Target, TfoX C-terminal domain-containing protein: MSQLTNLPNIGKILEKQLNTVGIKTIEDLKEIGSKEAWLKIREIDDSACYNRLCGLEGAIQNIRWFDLSDKDKKDLKDFYQFCK

Starting binder, a nanobody numbered sequentially: QVQLQESGGGLVQAGGSLRLSCAASGSTSGIIIMGWYRQAPGKLRELVAAIYYTGYGFYADSVKGRFTISRDNAKNTVYLQMNSLKAEDTAVYYCNALQSTSEETTLYWGQGTQVTVSS

Predicted starting complex, target first:
Amino acid sequence: MSQLTNLPNIGKILEKQLNTVGIKTIEDLKEIGSKEAWLKIREIDDSACYNRLCGLEGAIQNIRWFDLSDKDKKDLKDFYQFCK
Amino acid sequence: QVQLQESGGGLVQAGGSLRLSCAASGSTSGIIIMGWYRQAPGKLRELVAAIYYTGYGFYADSVKGRFTISRDNAKNTVYLQMNSLKAEDTAVYYCNALQSTSEETTLYWGQGTQVTVSS
Repeated sequence: MSQLTNLPNIGKILEKQLNTVGIKTIEDLKEIGSKEAWLKIREIDDSACYNRLCGLEGAIQNIRWFDLSDKDKKDLKDFYQFCK
Repeated sequence: QVQLQESGGGLVQAGGSLRLSCAASGSTSGIIIMGWYRQAPGKLRELVAAIYYTGYGFYADSVKGRFTISRDNAKNTVYLQMNSLKAEDTAVYYCNALQSTSEETTLYWGQGTQVTVSS
């Protein structure tokens, strides 16, 4: 039973990618965190972008990525810039 | 400007250990992430490990459990302890640092240090 597409920002394509890297539930995603999940996805999809990272964090917080705080967006941008 | 000085590379047998160091000097205020990338011949440069100034670290899957990143904030220095080395760890290892201010974000790179793992 998939729980991931019930979260904001997570569609069928992203759910499949998360499942491929071993992340199958919201509990899995919360435990590993948005940054580590994004890194795992980037290893199978080199087009993973900043917006995908924001989408993952928004899903963990149960909000749309657009509604992330400026502080959280800055932190994610810094991480993305370091890792890209 | 920030300058990064790597040290600790060299030749080691498979199963062995090395410890890399990278010291940052210059205008180091605002360095929030330091870490290591590596590049083997014919391969893309890849993230190995990185650490926030807070001590939170993250790793590529290929090195988890074998490599440990740490930092000494007083010395602006990051360390990579590499244990259980394998032939596939052979690469040039590059230190990098992200400096982030309210005005701008800048990424700095070291010159690289060769790590060679022999069987």

All structures and binding changes here are computed predictions, unconfirmed by measurement.

Problem: Does N96S/L107N, in the binder's CDR3, weaken or strengthen association with the target?

Solution: It is predicted to strengthen it, and this design becomes the incumbent. Binder position 96 still rests against target F82, while position 107 trades its contact with F82 for a hydrogen bond to target Q81. That bond may help, but neither mutation is tested alone.

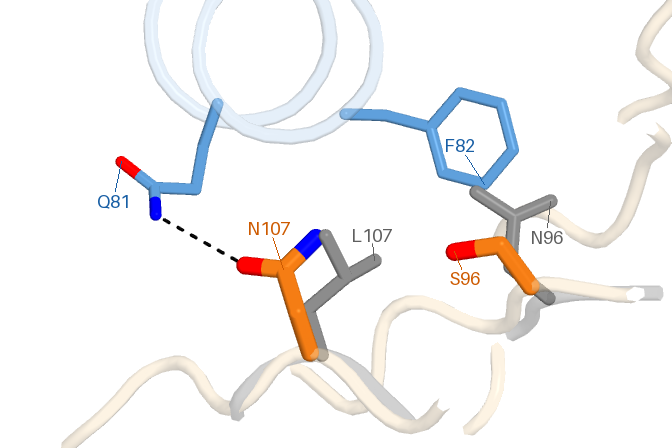
N96S/L107N beside target Q81 and F82, with old side chains gray, new ones orange and target residues blue. Only one of the repeated predictions is pictured each time, with dashes for its possible hydrogen bonds; the text follows the consensus of the predictions, so the two can differ.

Problem: Will Y52F/S96N let the binder engage the target more strongly?

Solution: No, less strongly, by prediction. Without its hydroxyl, CDR2 residue 52 loses a hydrogen bond to target K35 and instead lies against K35, E36, L39 and F79. The binder shifts, and its framework Y37 loses packing with target F82 and a bond to the C83 backbone. Binder N96 still meets F82, and either mutation could be responsible.

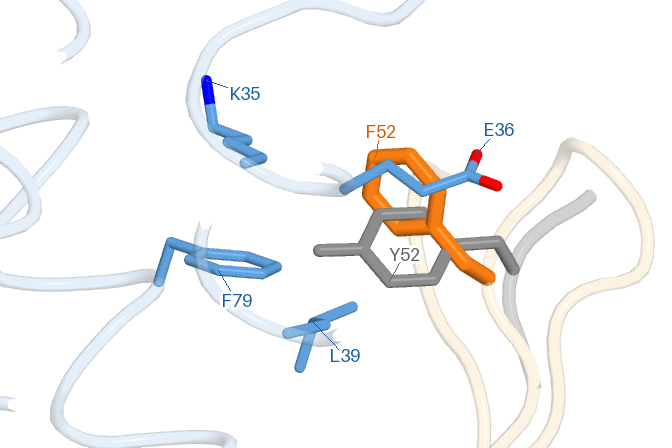
Y52F near target K35, E36, L39 and F79, with the old binder overlaid on the new pose.

Problem: What is your best estimate: does I33L/G57L strengthen, weaken or preserve binding?

Solution: It weakens it greatly, by this estimate. In CDR1, L33 keeps target F82 and adds D78, while L57 in CDR2 finds no steady partner. Binder Y37 and F58 both lose contacts with target C83, perhaps because the new side chains disturb the fit.

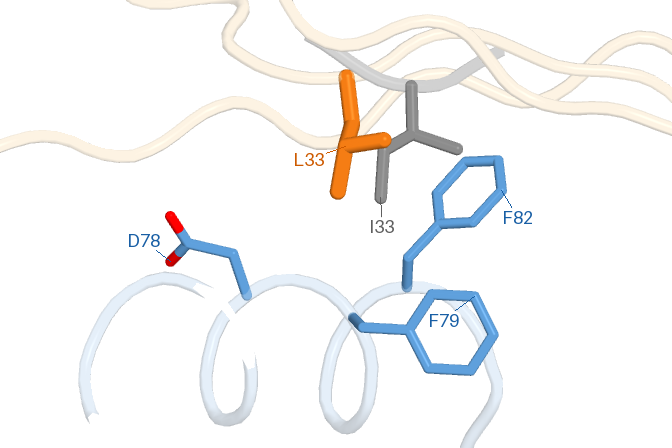
I33L beside target D78, F79 and F82.

Problem: Is the interaction likely to be reinforced by I32H/S96I?

Solution: No, it is likely undermined. Binder H32 only grazes target D78, where isoleucine sat closely. Binder I96 still contacts target F82, but binder Y37 stops packing there and N107 loses its bond to target Q81. Extra bulk at 96 may crowd this area.

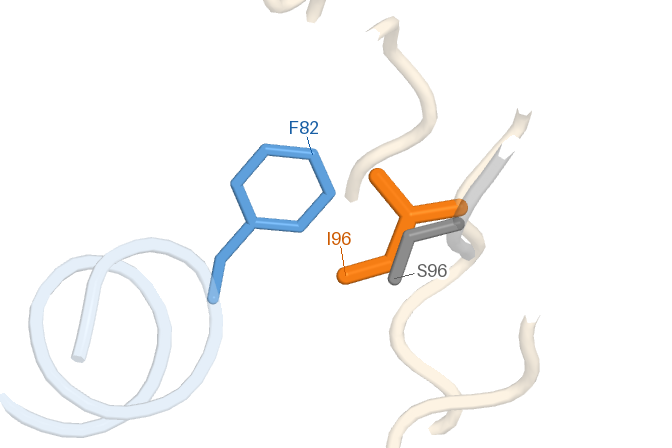
S96I beside target F82.

Problem: If G35L/L98H were built, would it beat the incumbent at binding?

Solution: Probably not; it is predicted to fall far short. In the incumbent, binder G35 lies just within reach of target F82, and binder L98 spans target D78, Q81 and F82. The variant cannot be placed reliably, so crowding and lost hydrophobic contact around F82 are only possible explanations.

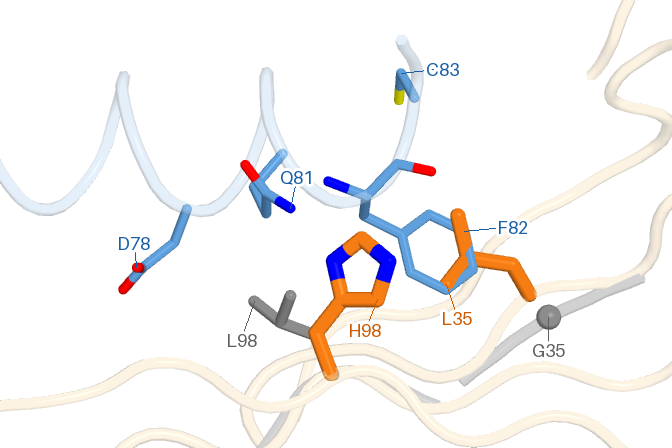
G35L/L98H overlaid on the earlier pose, near target D78, Q81, F82 and C83.

Problem: Does I32E/S96N weaken or strengthen the association?

Solution: It weakens it in the model. Binder E32 loses contact with target D78, plausibly because the two negative charges repel. Binder N96 stays against target F82, but the bond from binder N107 to target Q81 disappears.

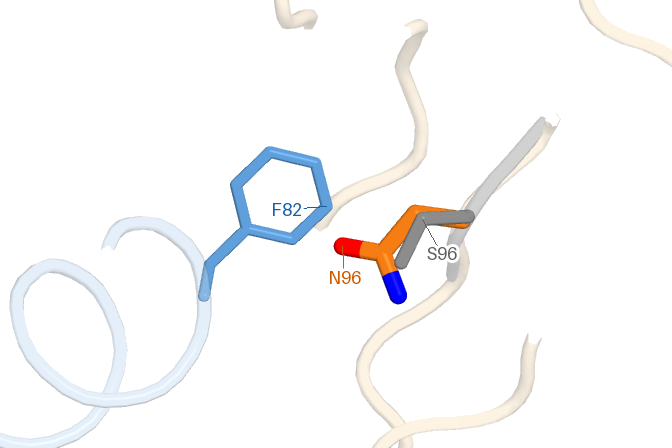
S96N beside target F82.

Problem: Will Y52L let the binder engage the target more strongly?

Solution: Yes, much more strongly, by prediction, making this design the incumbent. Binder L52 gives up tyrosine's hydrogen bond to target K35 and nestles against K35, E36 and F79. A smaller hydrophobic side chain seems to suit the aromatic ring and the carbon stems of the charged residues. The binder shifts: its I32 moves from target D78 to K35, its I33 reaches F79, and its T54 hydrogen-bonds to E36.

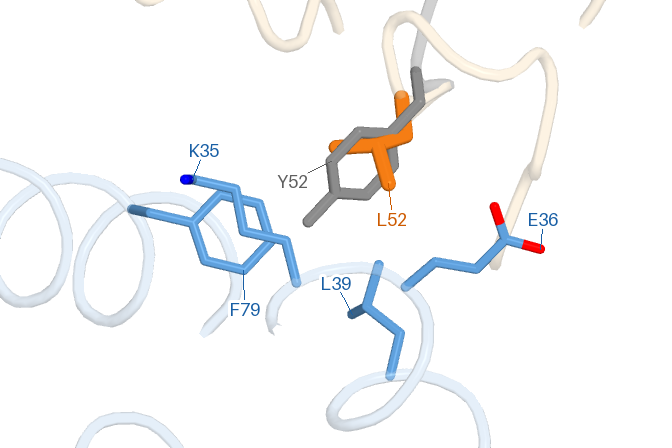
Y52L near target K35, E36, L39 and F79, with the old binder overlaid on the new pose.

Problem: By your best estimate, does S100N/T105S strengthen, weaken or preserve binding?

Solution: It strengthens it, by this estimate, and both CDR3 mutations join the incumbent. Binder N100 rests against target D75, replacing serine's hydrogen bonds to K71 and D75. Binder position 105 stays against target D78 and switches its hydrogen bond from D75 to D78. These contacts do not clearly explain the gain.

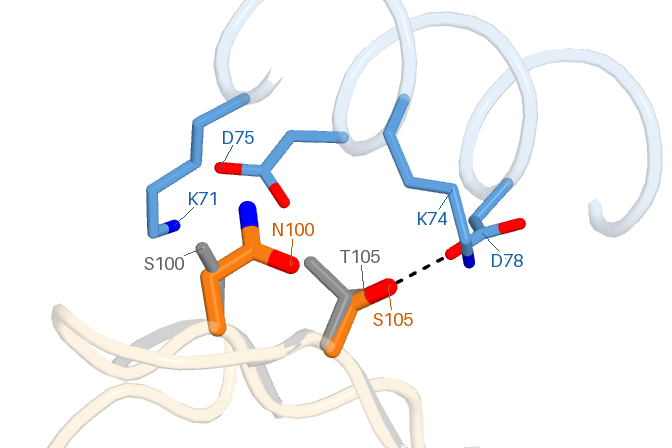
S100N/T105S near target K71, K74, D75 and D78.

Problem: Is S102D likely to reinforce the interaction?

Solution: No, it is likely left as is, and the incumbent stays. Serine and aspartate at this CDR3 position both merely brush target K71, so the added charge gains no salt bridge.

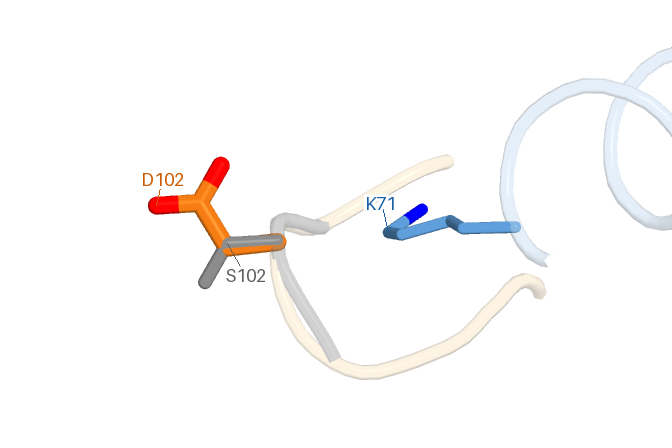
S102D beside target K71.

Problem: If built, would S102Q/S105Y bind better than the incumbent?

Solution: Probably not; it is expected to fall far short. Binder Q102 has no stable contact, while Y105 keeps the bond to target D78 and spreads onto K77 and Q81. The binder shifts, perhaps to accommodate the ring, separating its I32 from target K35 and its I33 from F79.

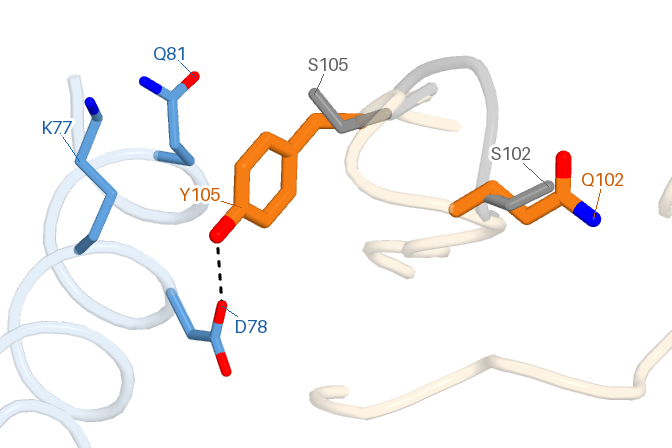
S102Q/S105Y near target K77, D78 and Q81, with the old binder overlaid on the new pose.

Problem: Does L52Q/T101W weaken or strengthen the association?

Solution: It weakens it sharply in the model. Binder Q52 hydrogen-bonds to target K35 and D75 in place of leucine's packing, and W101 in CDR3 loses the backbone bond to target K71. The pose shifts, undoing the contacts that binder I32, I33 and T54 gained with Y52L. A polar residue may suit 52 poorly, though the tryptophan could also be costly.

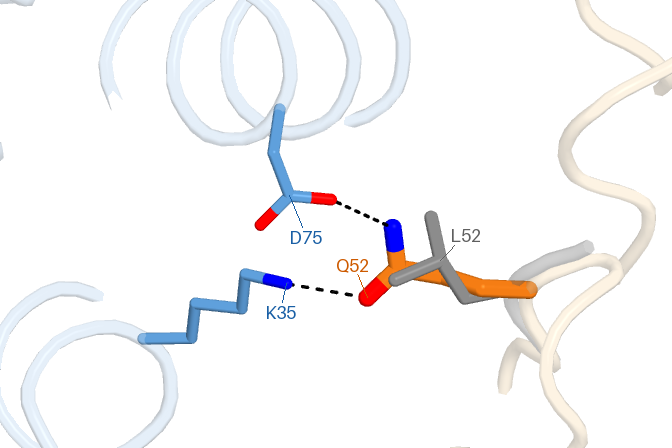
L52Q near target K35 and D75, with the old binder overlaid on the new pose.

Problem: Will Y56P let the binder engage the target more strongly?

Solution: No, far less strongly, by prediction. Y56 in CDR2 covers target E36, L39 and K40, whereas proline holds none of them and may reshape the loop. The binder shifts, and its I32 loses target K35 while its L52 loses E36.

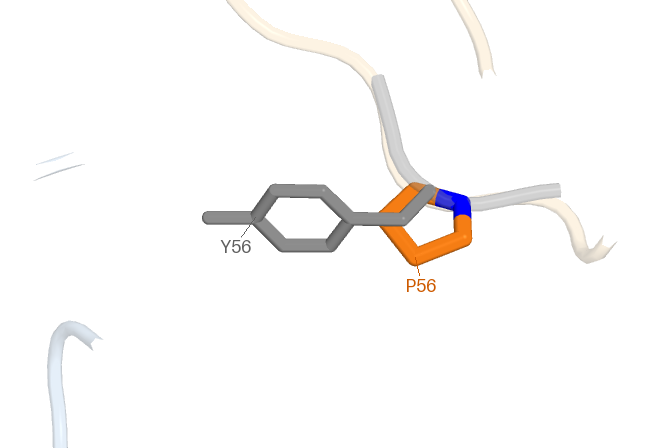
Y56P, with the old binder overlaid on the new pose and no target residue near enough to draw.

Problem: On the present incumbent, would you estimate that I32E/S96N strengthens, weakens or preserves binding?

Solution: It weakens it, by this estimate. Binder E32 now forms a salt bridge with target K35 but lacks isoleucine's contact with F79. Binder N96 stays on target F82, while binder Y37 loses its packing there. The charge pair apparently cannot offset these losses, even with new bonds from binder N100 to target K71 and D75.

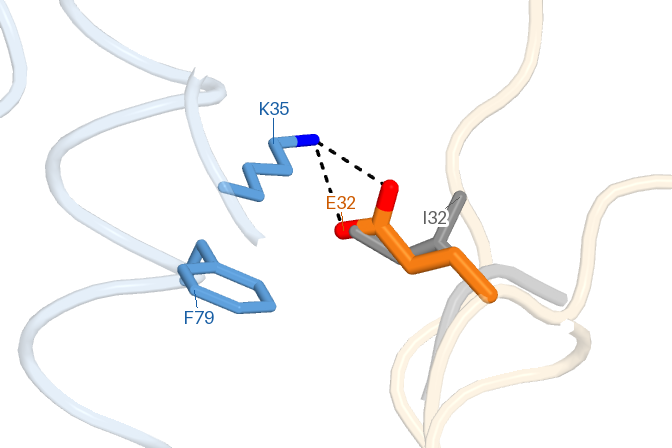
I32E beside target K35 and F79.

Problem: Is the interaction likely to be reinforced by I33R/N107S?

Solution: No, it is likely undermined severely, and the variant has no reliable modelled placement. In the incumbent, binder I33 sits against target F79 and F82, while binder N107 now only skims F82. Putting a long, charged arginine into that hydrophobic patch seems the likelier cause.

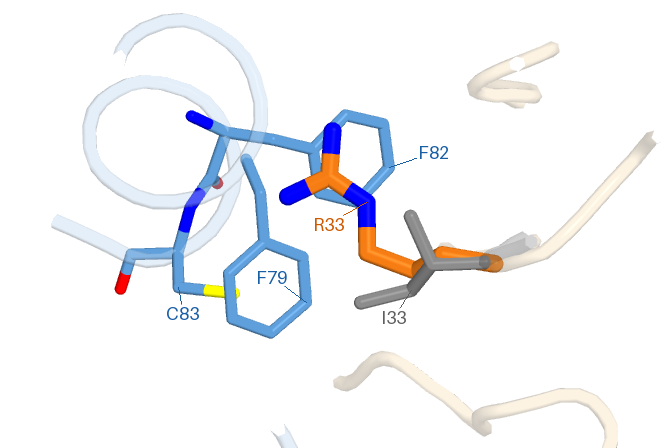
I33R overlaid on the earlier pose, near target F79, F82 and C83.

Problem: Assuming S105Y alone were built, would it beat the incumbent at binding?

Solution: Probably not; it is predicted to fall far short. Binder Y105 retains the bond to target D78 and adds Q81, but binder N100 leaves target D75 and T101 loses its backbone bond to target K71. The bulky ring may lever CDR3 away from the helix.

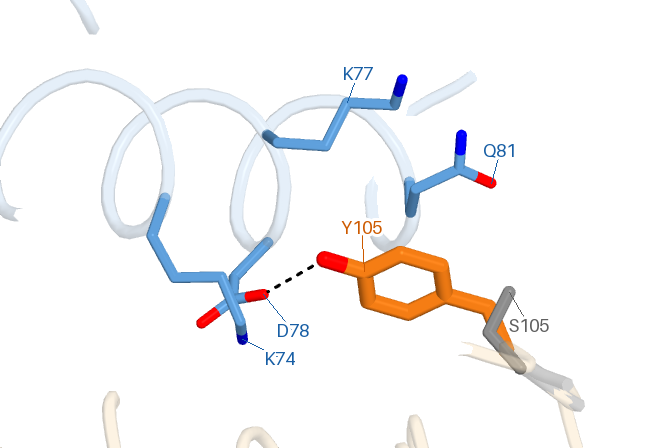
S105Y near target K74, K77, D78 and Q81, with the old binder overlaid on the new pose.

Problem: Does I33V/T54N weaken or strengthen the association?

Solution: It weakens it greatly in the model. The shorter binder V33 keeps target F82 but misses F79, while binder N54 preserves the hydrogen bond to target E36. Losing F79 is a plausible cause, although the mutations are not separated.

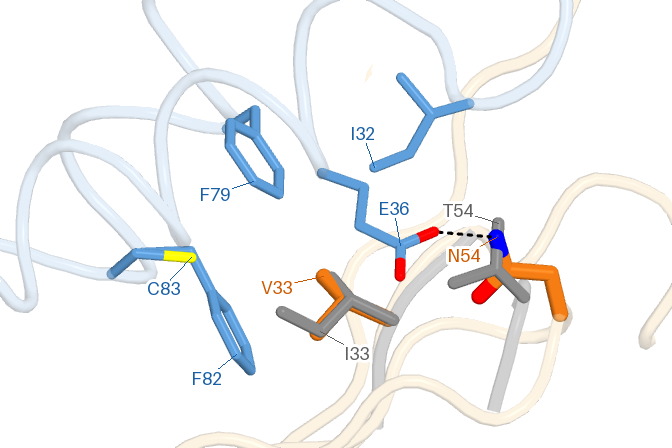
I33V/T54N near the target's I32, E36, F79, F82 and C83.

The best design carries Y52L/N96S/S100N/T105S/L107N and is predicted to bind far better than the start: QVQLQESGGGLVQAGGSLRLSCAASGSTSGIIIMGWYRQAPGKLRELVAAILYTGYGFYADSVKGRFTISRDNAKNTVYLQMNSLKAEDTAVYYCSALQNTSEESTNYWGQGTQVTVSS

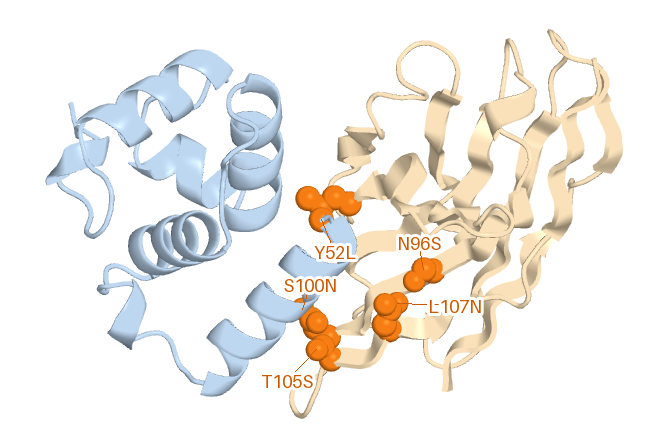
The final complex, with the target pale blue, the binder pale orange and mutated side chains as orange spheres.

The predictions favor hydrophobic coverage of target F79 and F82, supplied by binder I32, I33, Y37, L52 and L98. Leucine at 52 gives the clearest gain. Nearby, the binder's aromatic Y56 and F58 cover target L39, and its T54 hydrogen-bonds to E36. Its framework adds L47 against target C83 and a salt bridge from K64 to target E43, both untested by mutation.

In CDR3, the predictions favor compact polar residues: S96 beside target F82, and N100, T101 and S105 along target D75, K71 and D78, respectively. They disfavor proline at binder position 56 and tyrosine at 105. Replacing binder I32, I33 or L98, or enlarging S96, also fares poorly, though only paired mutations support this. Throughout, new polar contacts seem a poor trade for lost packing on target F79.